Q: The target is a dienelactone hydrolase domain-containing protein from Actinomycetes bacterium.

Target sequence: MGVTGFCMGGGLALLLGATSPQVRAVSAFYPAMPWADYQPEWSAYAGKVAAIHTSEGDGGSAAEPIREVAEAIGQAGGTVELFDYAGTQHAFVNDHRPEVFDAPSAQLALSRTVEEFRSALLS

Starting binder: SNKYQDAIANALAPFFAELEKAAGMEVLSLEPTDDPRVFILRFKLNGKERSIHVVAAGEPSFFSQSPYEDDSGLFHFSKEALKRFEKLLEEAQ

Predicted complex (target, then binder):
Amino acid sequence: MGVTGFCMGGGLALLLGATSPQVRAVSAFYPAMPWADYQPEWSAYAGKVAAIHTSEGDGGSAAEPIREVAEAIGQAGGTVELFDYAGTQHAFVNDHRPEVFDAPSAQLALSRTVEEFRSALLS
Amino acid sequence: SNKYQDAIANALAPFFAELEKAAGMEVLSLEPTDDPRVFILRFKLNGKERSIHVVAAGEPSFFSQSPYEDDSGLFHFSKEALKRFEKLLEEAQ
Repeated sequence: MGVTGFCMGGGLALLLGATSPQVRAVSAFYPAMPWADYQPEWSAYAGKVAAIHTSEGDGGSAAEPIREVAEAIGQAGGTVELFDYAGTQHAFVNDHRPEVFDAPSAQLALSRTVEEFRSALLS
Repeated sequence: SNKYQDAIANALAPFFAELEKAAGMEVLSLEPTDDPRVFILRFKLNGKERSIHVVAAGEPSFFSQSPYEDDSGLFHFSKEALKRFEKLLEEAQ
């Protein structure tokens, strides 16, 4: 099973990958909480895949919470990819928020999600 | 709710029980909507009530006319949902 999530839902999607054996692929968009308050068992990501789509306005892939999660997943034997989207703000995929919506970046991030899930779930 | 919504809610309940334990959140309800695949999860986190939309077996809302003001959501994909997503991307090219 693959799971996506956005903002707080992105954080919950990553956590679900750490807690559920049925979740084999995660695609998290500008994830927020629960990074600081909880330490998931990242060892559950062994043999799983994760993609994290970061907004520049949130600090991108260089943001410490993002780097920490990616390092933990990788050390557990999971595959993790971090993607930066130049010129974007938090929620850049939401087409109901025209002040932050970025159609080219949103299309690229969703295309990458399809590639991840196809590779991890259909092989 | 109907039989299909009840079956989906029962399949989702264990995931939210795991998140409740792991994230320290208190699940208040998983409410059906007019879309049989879409639910509203209501919960408490850090003393505050929050809600997110949960789309079961759905596709990420890139081109949707979603009425949701925040982008929070949990989704899962079947192989069929993944094939629909690929078709949508091909049509957008």

All structures and binding outcomes here are computed predictions, not experimental measurements.

What does the binder edit F15->M do?

A: F15, in the binder's first helix, rests against target M1, L16 and S20. The edit is predicted to be harmless but no help, so the starting design stays the running best. Methionine keeps target M1 and L16 and lets go of S20, suggesting that a flexible nonpolar chain can stand in for the ring.

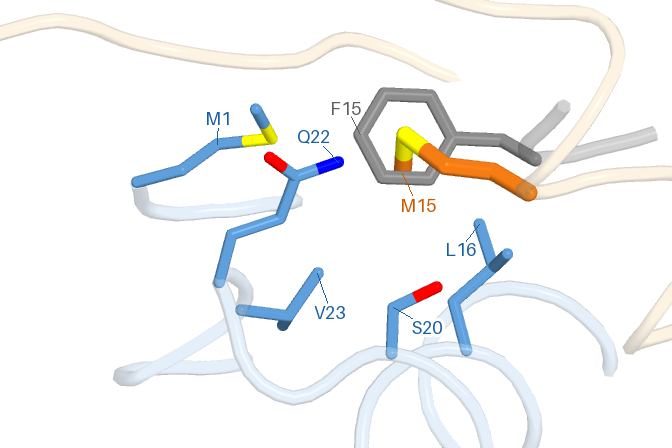
Binder edit F15->M, with the old side chain gray, the new one orange, and target M1, L16, S20, Q22 and V23 blue. The close-ups each come from a single predicted structure, whose polar contacts are dashed; a bond that most other predictions lack is treated as absent in the text.

Q: What about L89->F, in the second helix?

A: The leucine lies against target S111 and V114. This mutant ranks about the same and is not kept. Phenylalanine finds no lasting contact with the target, so the leucine's contacts probably contribute little.

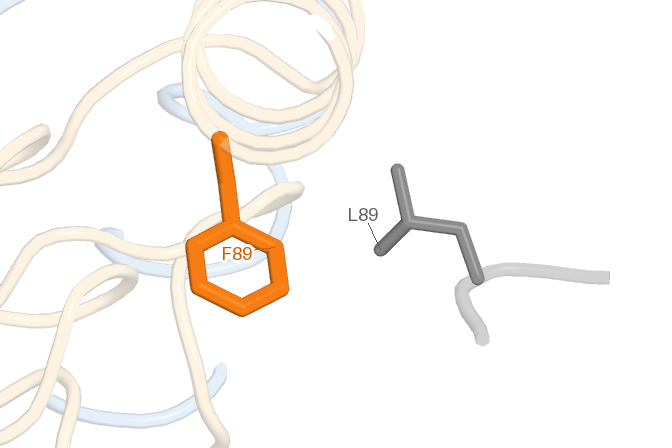
L89->F, with the old binder overlaid on the new pose and no target residue near enough to draw.

Q: And Q65->N?

A: This loop glutamine only grazes target H96. Predicted affinity is essentially unchanged, and the running best stands. The shorter asparagine meets target L110 instead, a contact that brings no evident benefit.

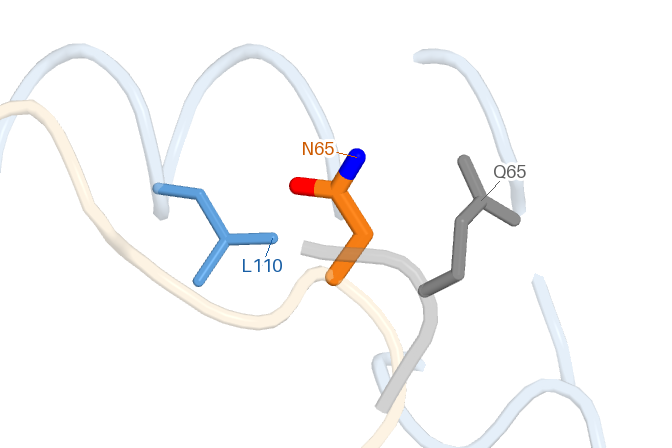
Q65->N beside target L110, with the old binder overlaid on the new pose.

Q: How does I52->Y fare, in the third strand?

A: Isoleucine is just within reach of target M8 and L12. The modelled interaction gets weaker, so the edit is dropped. Tyrosine actually contacts both residues more fully, so the contacts alone do not explain the loss. Its bulk or its hydroxyl may suit this nonpolar patch poorly.

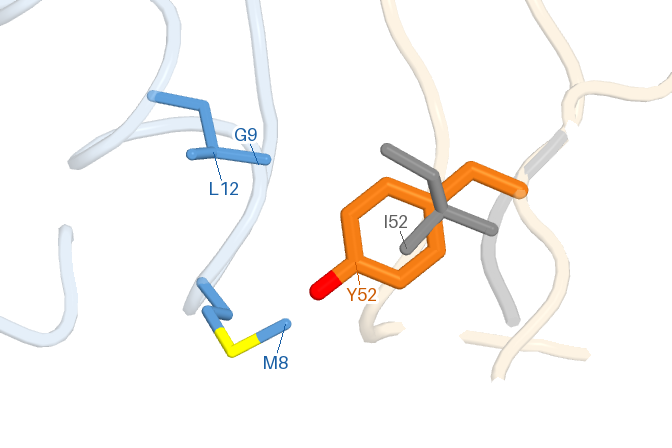
I52->Y with target M8, G9 and L12.

Q: What happens with D70->Q?

A: The aspartate sits in a loop with no consistent target partner. The edit is computed to be neutral and is left behind. Glutamine merely brushes target F6, C7 and N94, and the negative charge here appears dispensable.

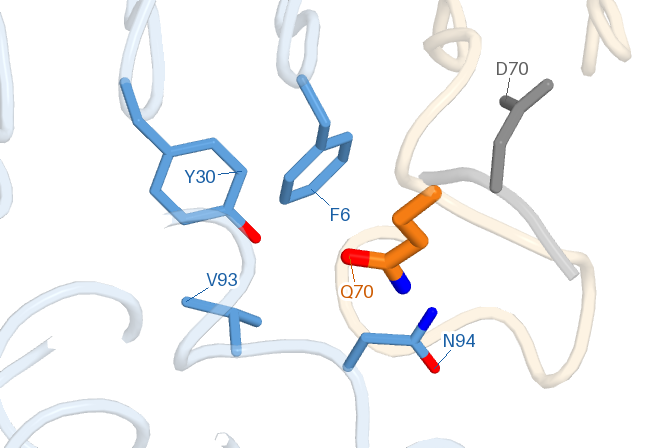
D70->Q with target F6, Y30, V93 and N94.

Q: What about E69->Y + F77->Y?

A: Binder loop residue E69 has no stable contact. Binder F77, in the fourth strand, forms a backbone hydrogen bond with target G2 and leans on T4 and F117. The pair ranks worse and is discarded. The tyrosine at 69 reaches target F6, V93 and N94, while the one at 77 keeps the backbone bond and F117 but trades T4 for packing against M1 and G2. Burying a hydroxyl could be costly, though neither edit is tested alone.

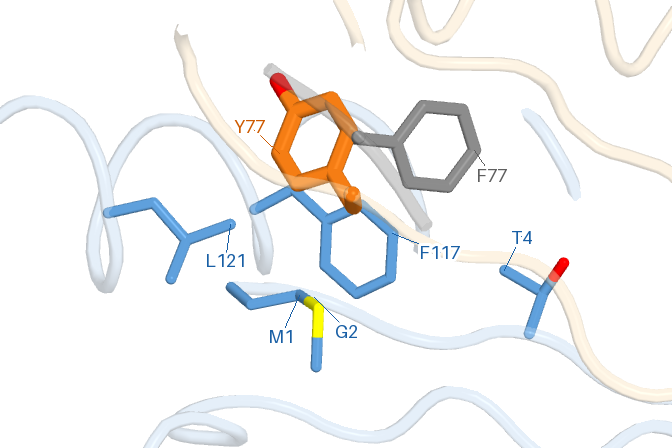
F77->Y with target M1, G2, T4, F117 and L121.

Q: And S72->R?

A: This small loop residue lightly touches target F6, C7, M8 and G9. The edit is expected to reduce affinity, so serine stays. The prediction cannot place the arginine reliably, leaving its contacts unknown. There may simply be too little room for a long, charged side chain.

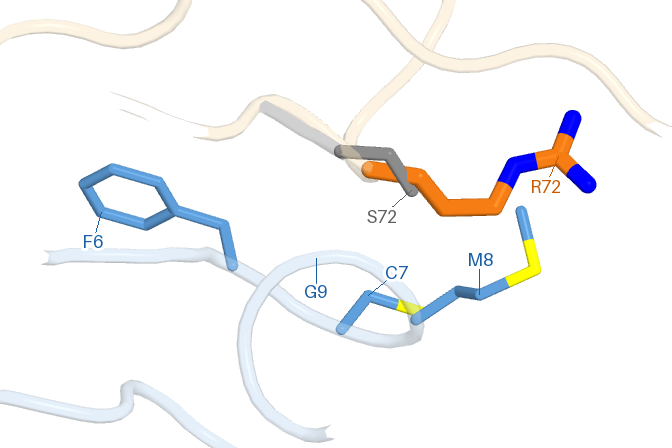
S72->R with target F6, C7, M8 and G9.

Q: What does A23->I do, in the first helix?

A: Alanine only just reaches target L15 and Y38. The edit is predicted to be helpful, and this mutant becomes the running best. Isoleucine settles against target L15, W35 and Y38, while neighboring binder A22 switches from target L15 to Y38. The larger nonpolar side chain probably fills space that alanine leaves empty.

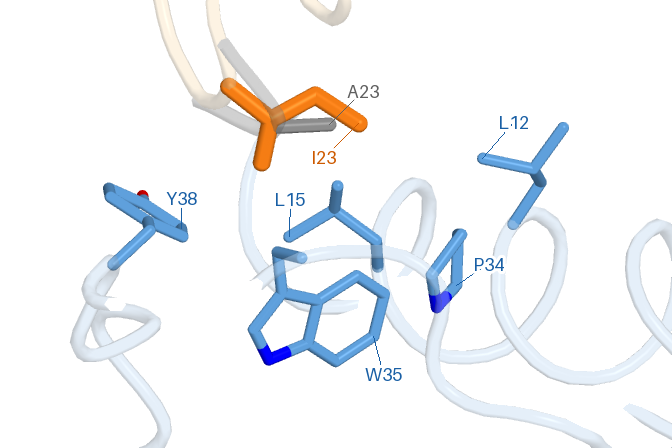
A23->I with target L12, L15, P34, W35 and Y38.

Q: How about F62->V + H76->F?

A: In the running best, binder loop residue F62 has no persistent target contact, and binder H76, in the fourth strand, touches target T4. The modelled interaction gets much stronger, and both edits are carried forward. Valine also stays clear of the target, whereas the new phenylalanine nestles among target M1, V3 and L16. Replacing polar histidine with a ring that suits this hydrophobic cluster is a plausible cause, but the two edits' effects cannot be separated.

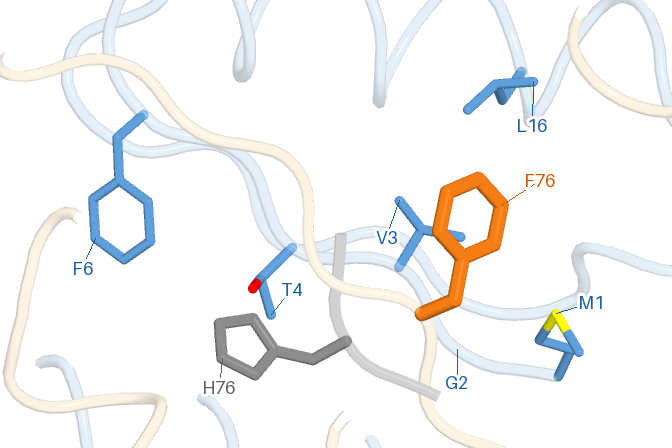
H76->F with target M1, G2, V3, T4, F6 and L16.

Q: What comes of L74->K, on the same strand?

A: Leucine sits among target V3, A13 and L16. The edit is computed to be highly unfavorable and is not adopted. Lysine contacts target F6 instead, the binder shifts, and the backbone hydrogen bonds from binder G73 to target F6 and binder F75 to target T4 disappear. The nonpolar site likely cannot accommodate a charge, and the strand pairing suffers as a result.

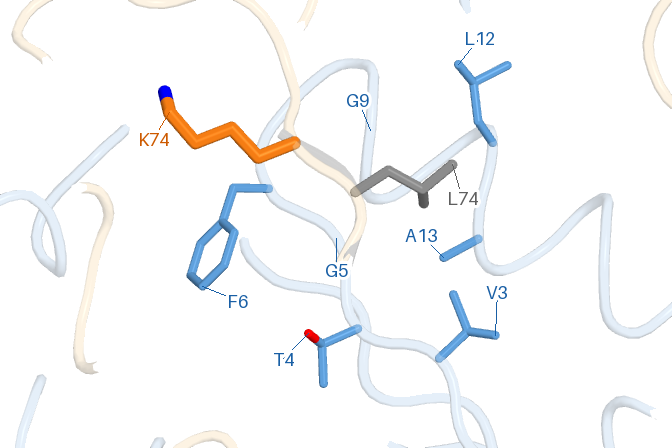
L74->K with target V3, T4, G5, F6, G9, L12 and A13.

Q: And I23->Y + F76->W?

A: Binder I23 now touches target L15 and Y38, and binder F76 touches target M1, V3 and L16. This mutant ranks far worse, leaving the running best in place. Tyrosine keeps the isoleucine's partners, adds target P40 and hydrogen-bonds to T19, but tryptophan retains only M1. The larger ring may not fit where phenylalanine does, although the tyrosine could share the blame.

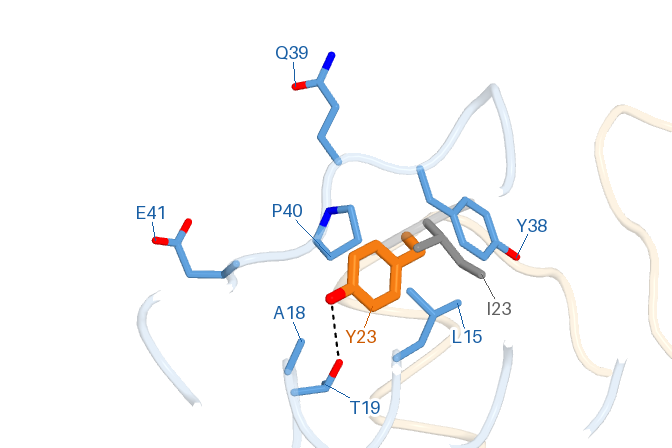
I23->Y with target residues including L15, T19, Y38 and P40.

Q: What about A22->L, in the first helix?

A: The alanine contacts target Y38. Expected affinity hardly moves, so the edit is not retained. Leucine reaches target L15, T19 and P40, while binder F15 loses target V23. The gains and losses may simply offset each other.

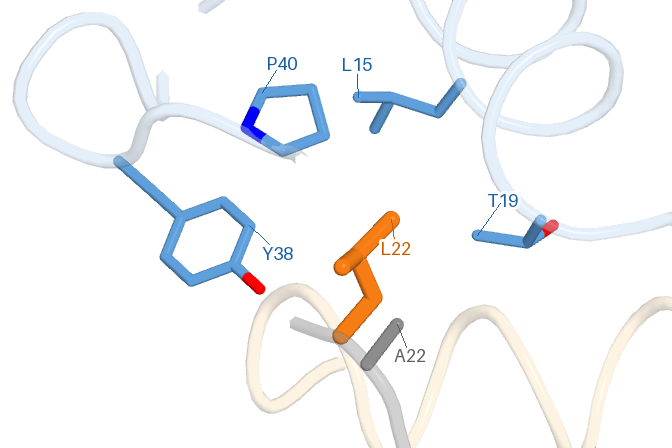
A22->L with target L15, T19, Y38 and P40.

Q: How does R50->E + F76->M turn out?

A: Binder R50, in the third strand, lies along target M8, and binder F76 contacts target M1, V3 and L16. Together the edits are expected to reduce affinity sharply, and both are dropped. Glutamate still touches target M8, while methionine holds M1 and V3 but misses L16. Tryptophan at 76 also misses target L16, hinting that this contact matters, though the charge reversal at 50 may contribute too.

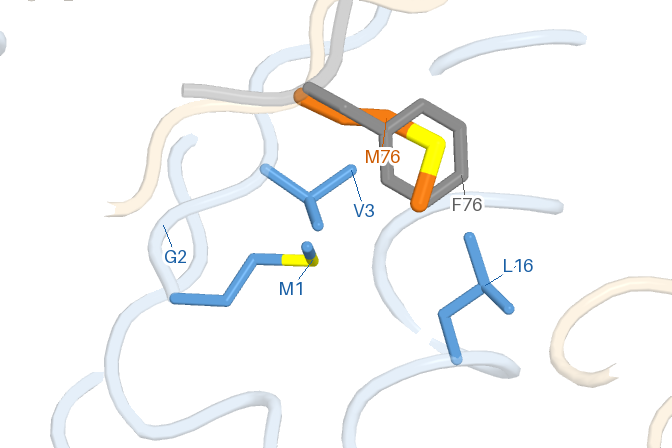
F76->M with target M1, G2, V3 and L16.

Q: What does L19->G do?

A: This leucine in the first helix presses against target L15 and L16. The edit is predicted to be harmful, so leucine remains. Glycine makes no lasting contact, and binder F15 loses target M1, S20 and V23, even as binder A11 and L12 pick up contacts. Removing the side chain probably sacrifices hydrophobic burial, and glycine may also loosen the helix.

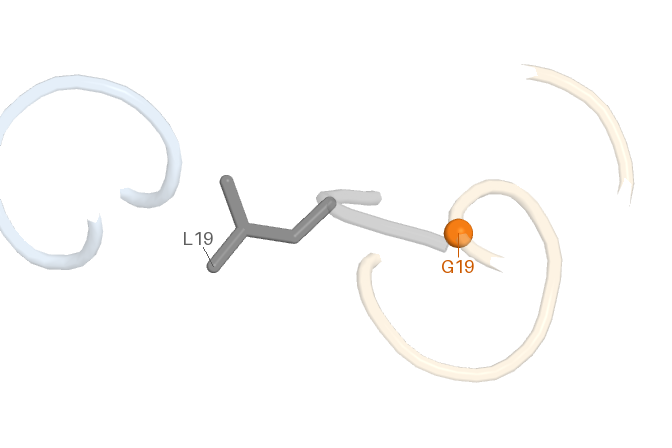
L19->G, with the old binder superimposed on the new pose and no target residue close enough to show.

Q: And K79->Q, in the second helix?

A: Lysine skims target L121 and L122. The mutant ranks worse and is set aside. Glutamine sits more closely against target L122, and nothing in the contacts accounts for the decline.

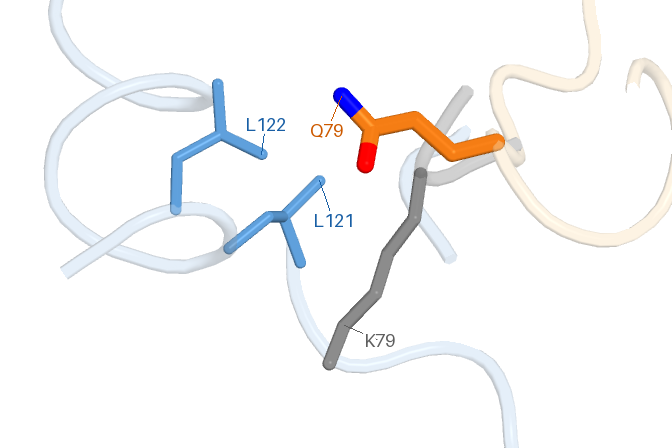
K79->Q with target L121 and L122.

Q: What happens with E69->P?

A: In the running best, this loop glutamate makes only glancing contact with target N94, H96 and R97. The edit is expected to enhance affinity and joins the running best. Proline has no regular target partner, but elsewhere binder I23 gains target P40, binder M25 gains target L12, and binder A22 moves from target Y38 to T19. Proline restricts the backbone, so it may help indirectly by steadying the loop.

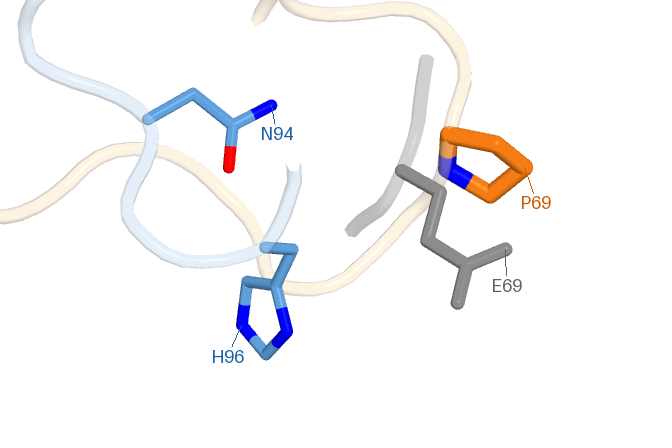
E69->P with target N94 and H96.

Q: How about N46->K?

A: This loop asparagine touches and hydrogen-bonds to target D37 and Y38. The modelled interaction is about as strong as before, so asparagine stays. Lysine forms a salt bridge with target D37, contacts P34 and preserves the backbone hydrogen bond to Y38. One set of polar contacts seems to replace another of similar worth.

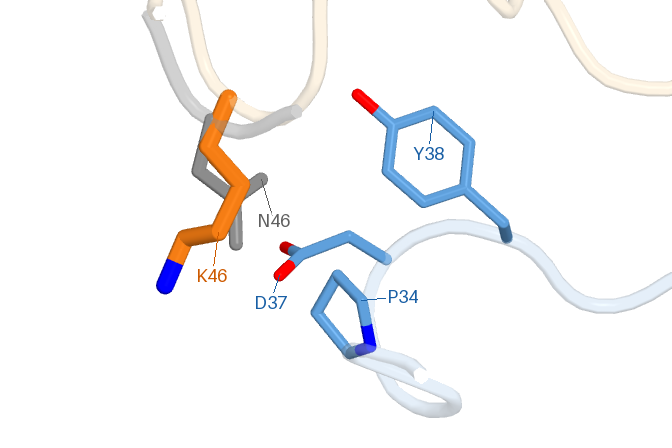
N46->K with target P34, D37 and Y38.

Q: And I23->A?

A: Isoleucine now lies against target L15, Y38 and P40. Returning to alanine is computed to be unfavorable, so isoleucine is kept. Alanine scarcely reaches target L15 and Y38, and binder M25 and L45 stop packing against that tyrosine, which also loses its hydrogen bond with the backbone of binder N46. This supports the idea that isoleucine fills a gap and helps seat its neighbors.

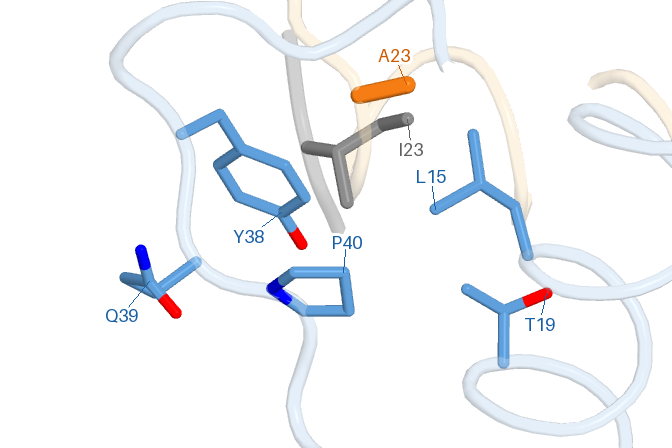
I23->A with target L15, T19, Y38, Q39 and P40.

Q: Which design is best overall?

A: It carries A23->I + F62->V + E69->P + H76->F. It ranks far better than the start, and its interface is predicted with confidence.

Final binder: SNKYQDAIANALAPFFAELEKAIGMEVLSLEPTDDPRVFILRFKLNGKERSIHVVAAGEPSVFSQSPYPDDSGLFFFSKEALKRFEKLLEEAQ

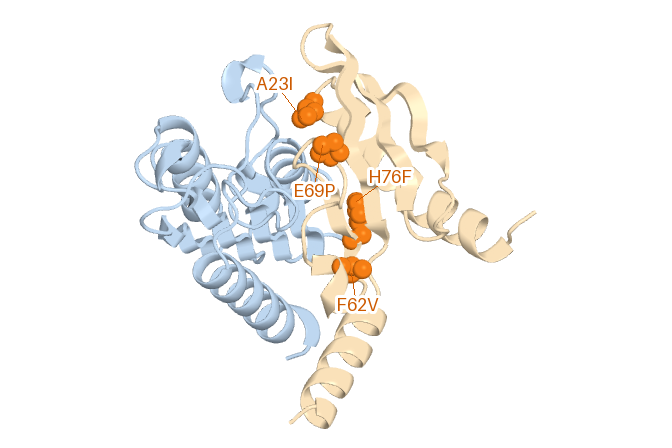
The whole final complex, with the target pale blue, the binder pale orange, and side chains that differ from the start as orange spheres.

Q: What does this target want from a binder?

A: The predictions favor a paired strand surrounded by nonpolar packing. Binder G73, F75 and F77 form backbone hydrogen bonds with target F6, T4 and G2, respectively. Between them, leucine suits binder position 74, facing target V3, L12, A13 and L16. Phenylalanine appears to suit 76, facing target M1, V3 and L16, though all evidence there comes from paired edits.

In the binder's first helix, they favor leucine at 19 and isoleucine at 23, covering the surface around target L15, while 15 accepts phenylalanine or methionine. In the loops, proline is preferred to glutamate at 69, and either asparagine or lysine at 46 can partner target D37. The final model also has salt bridges from binder D71 to target R97 and binder E86 to target R118, but no mutant tests them.

The predictions disfavor lysine at binder position 74, glycine at 19, alanine at 23, tyrosine at 52, arginine at 72 and glutamine at 79. Extra contacts alone often bring no predicted gain, so the favored approach is to match each side chain's size and polarity to its site while preserving the strand pairing.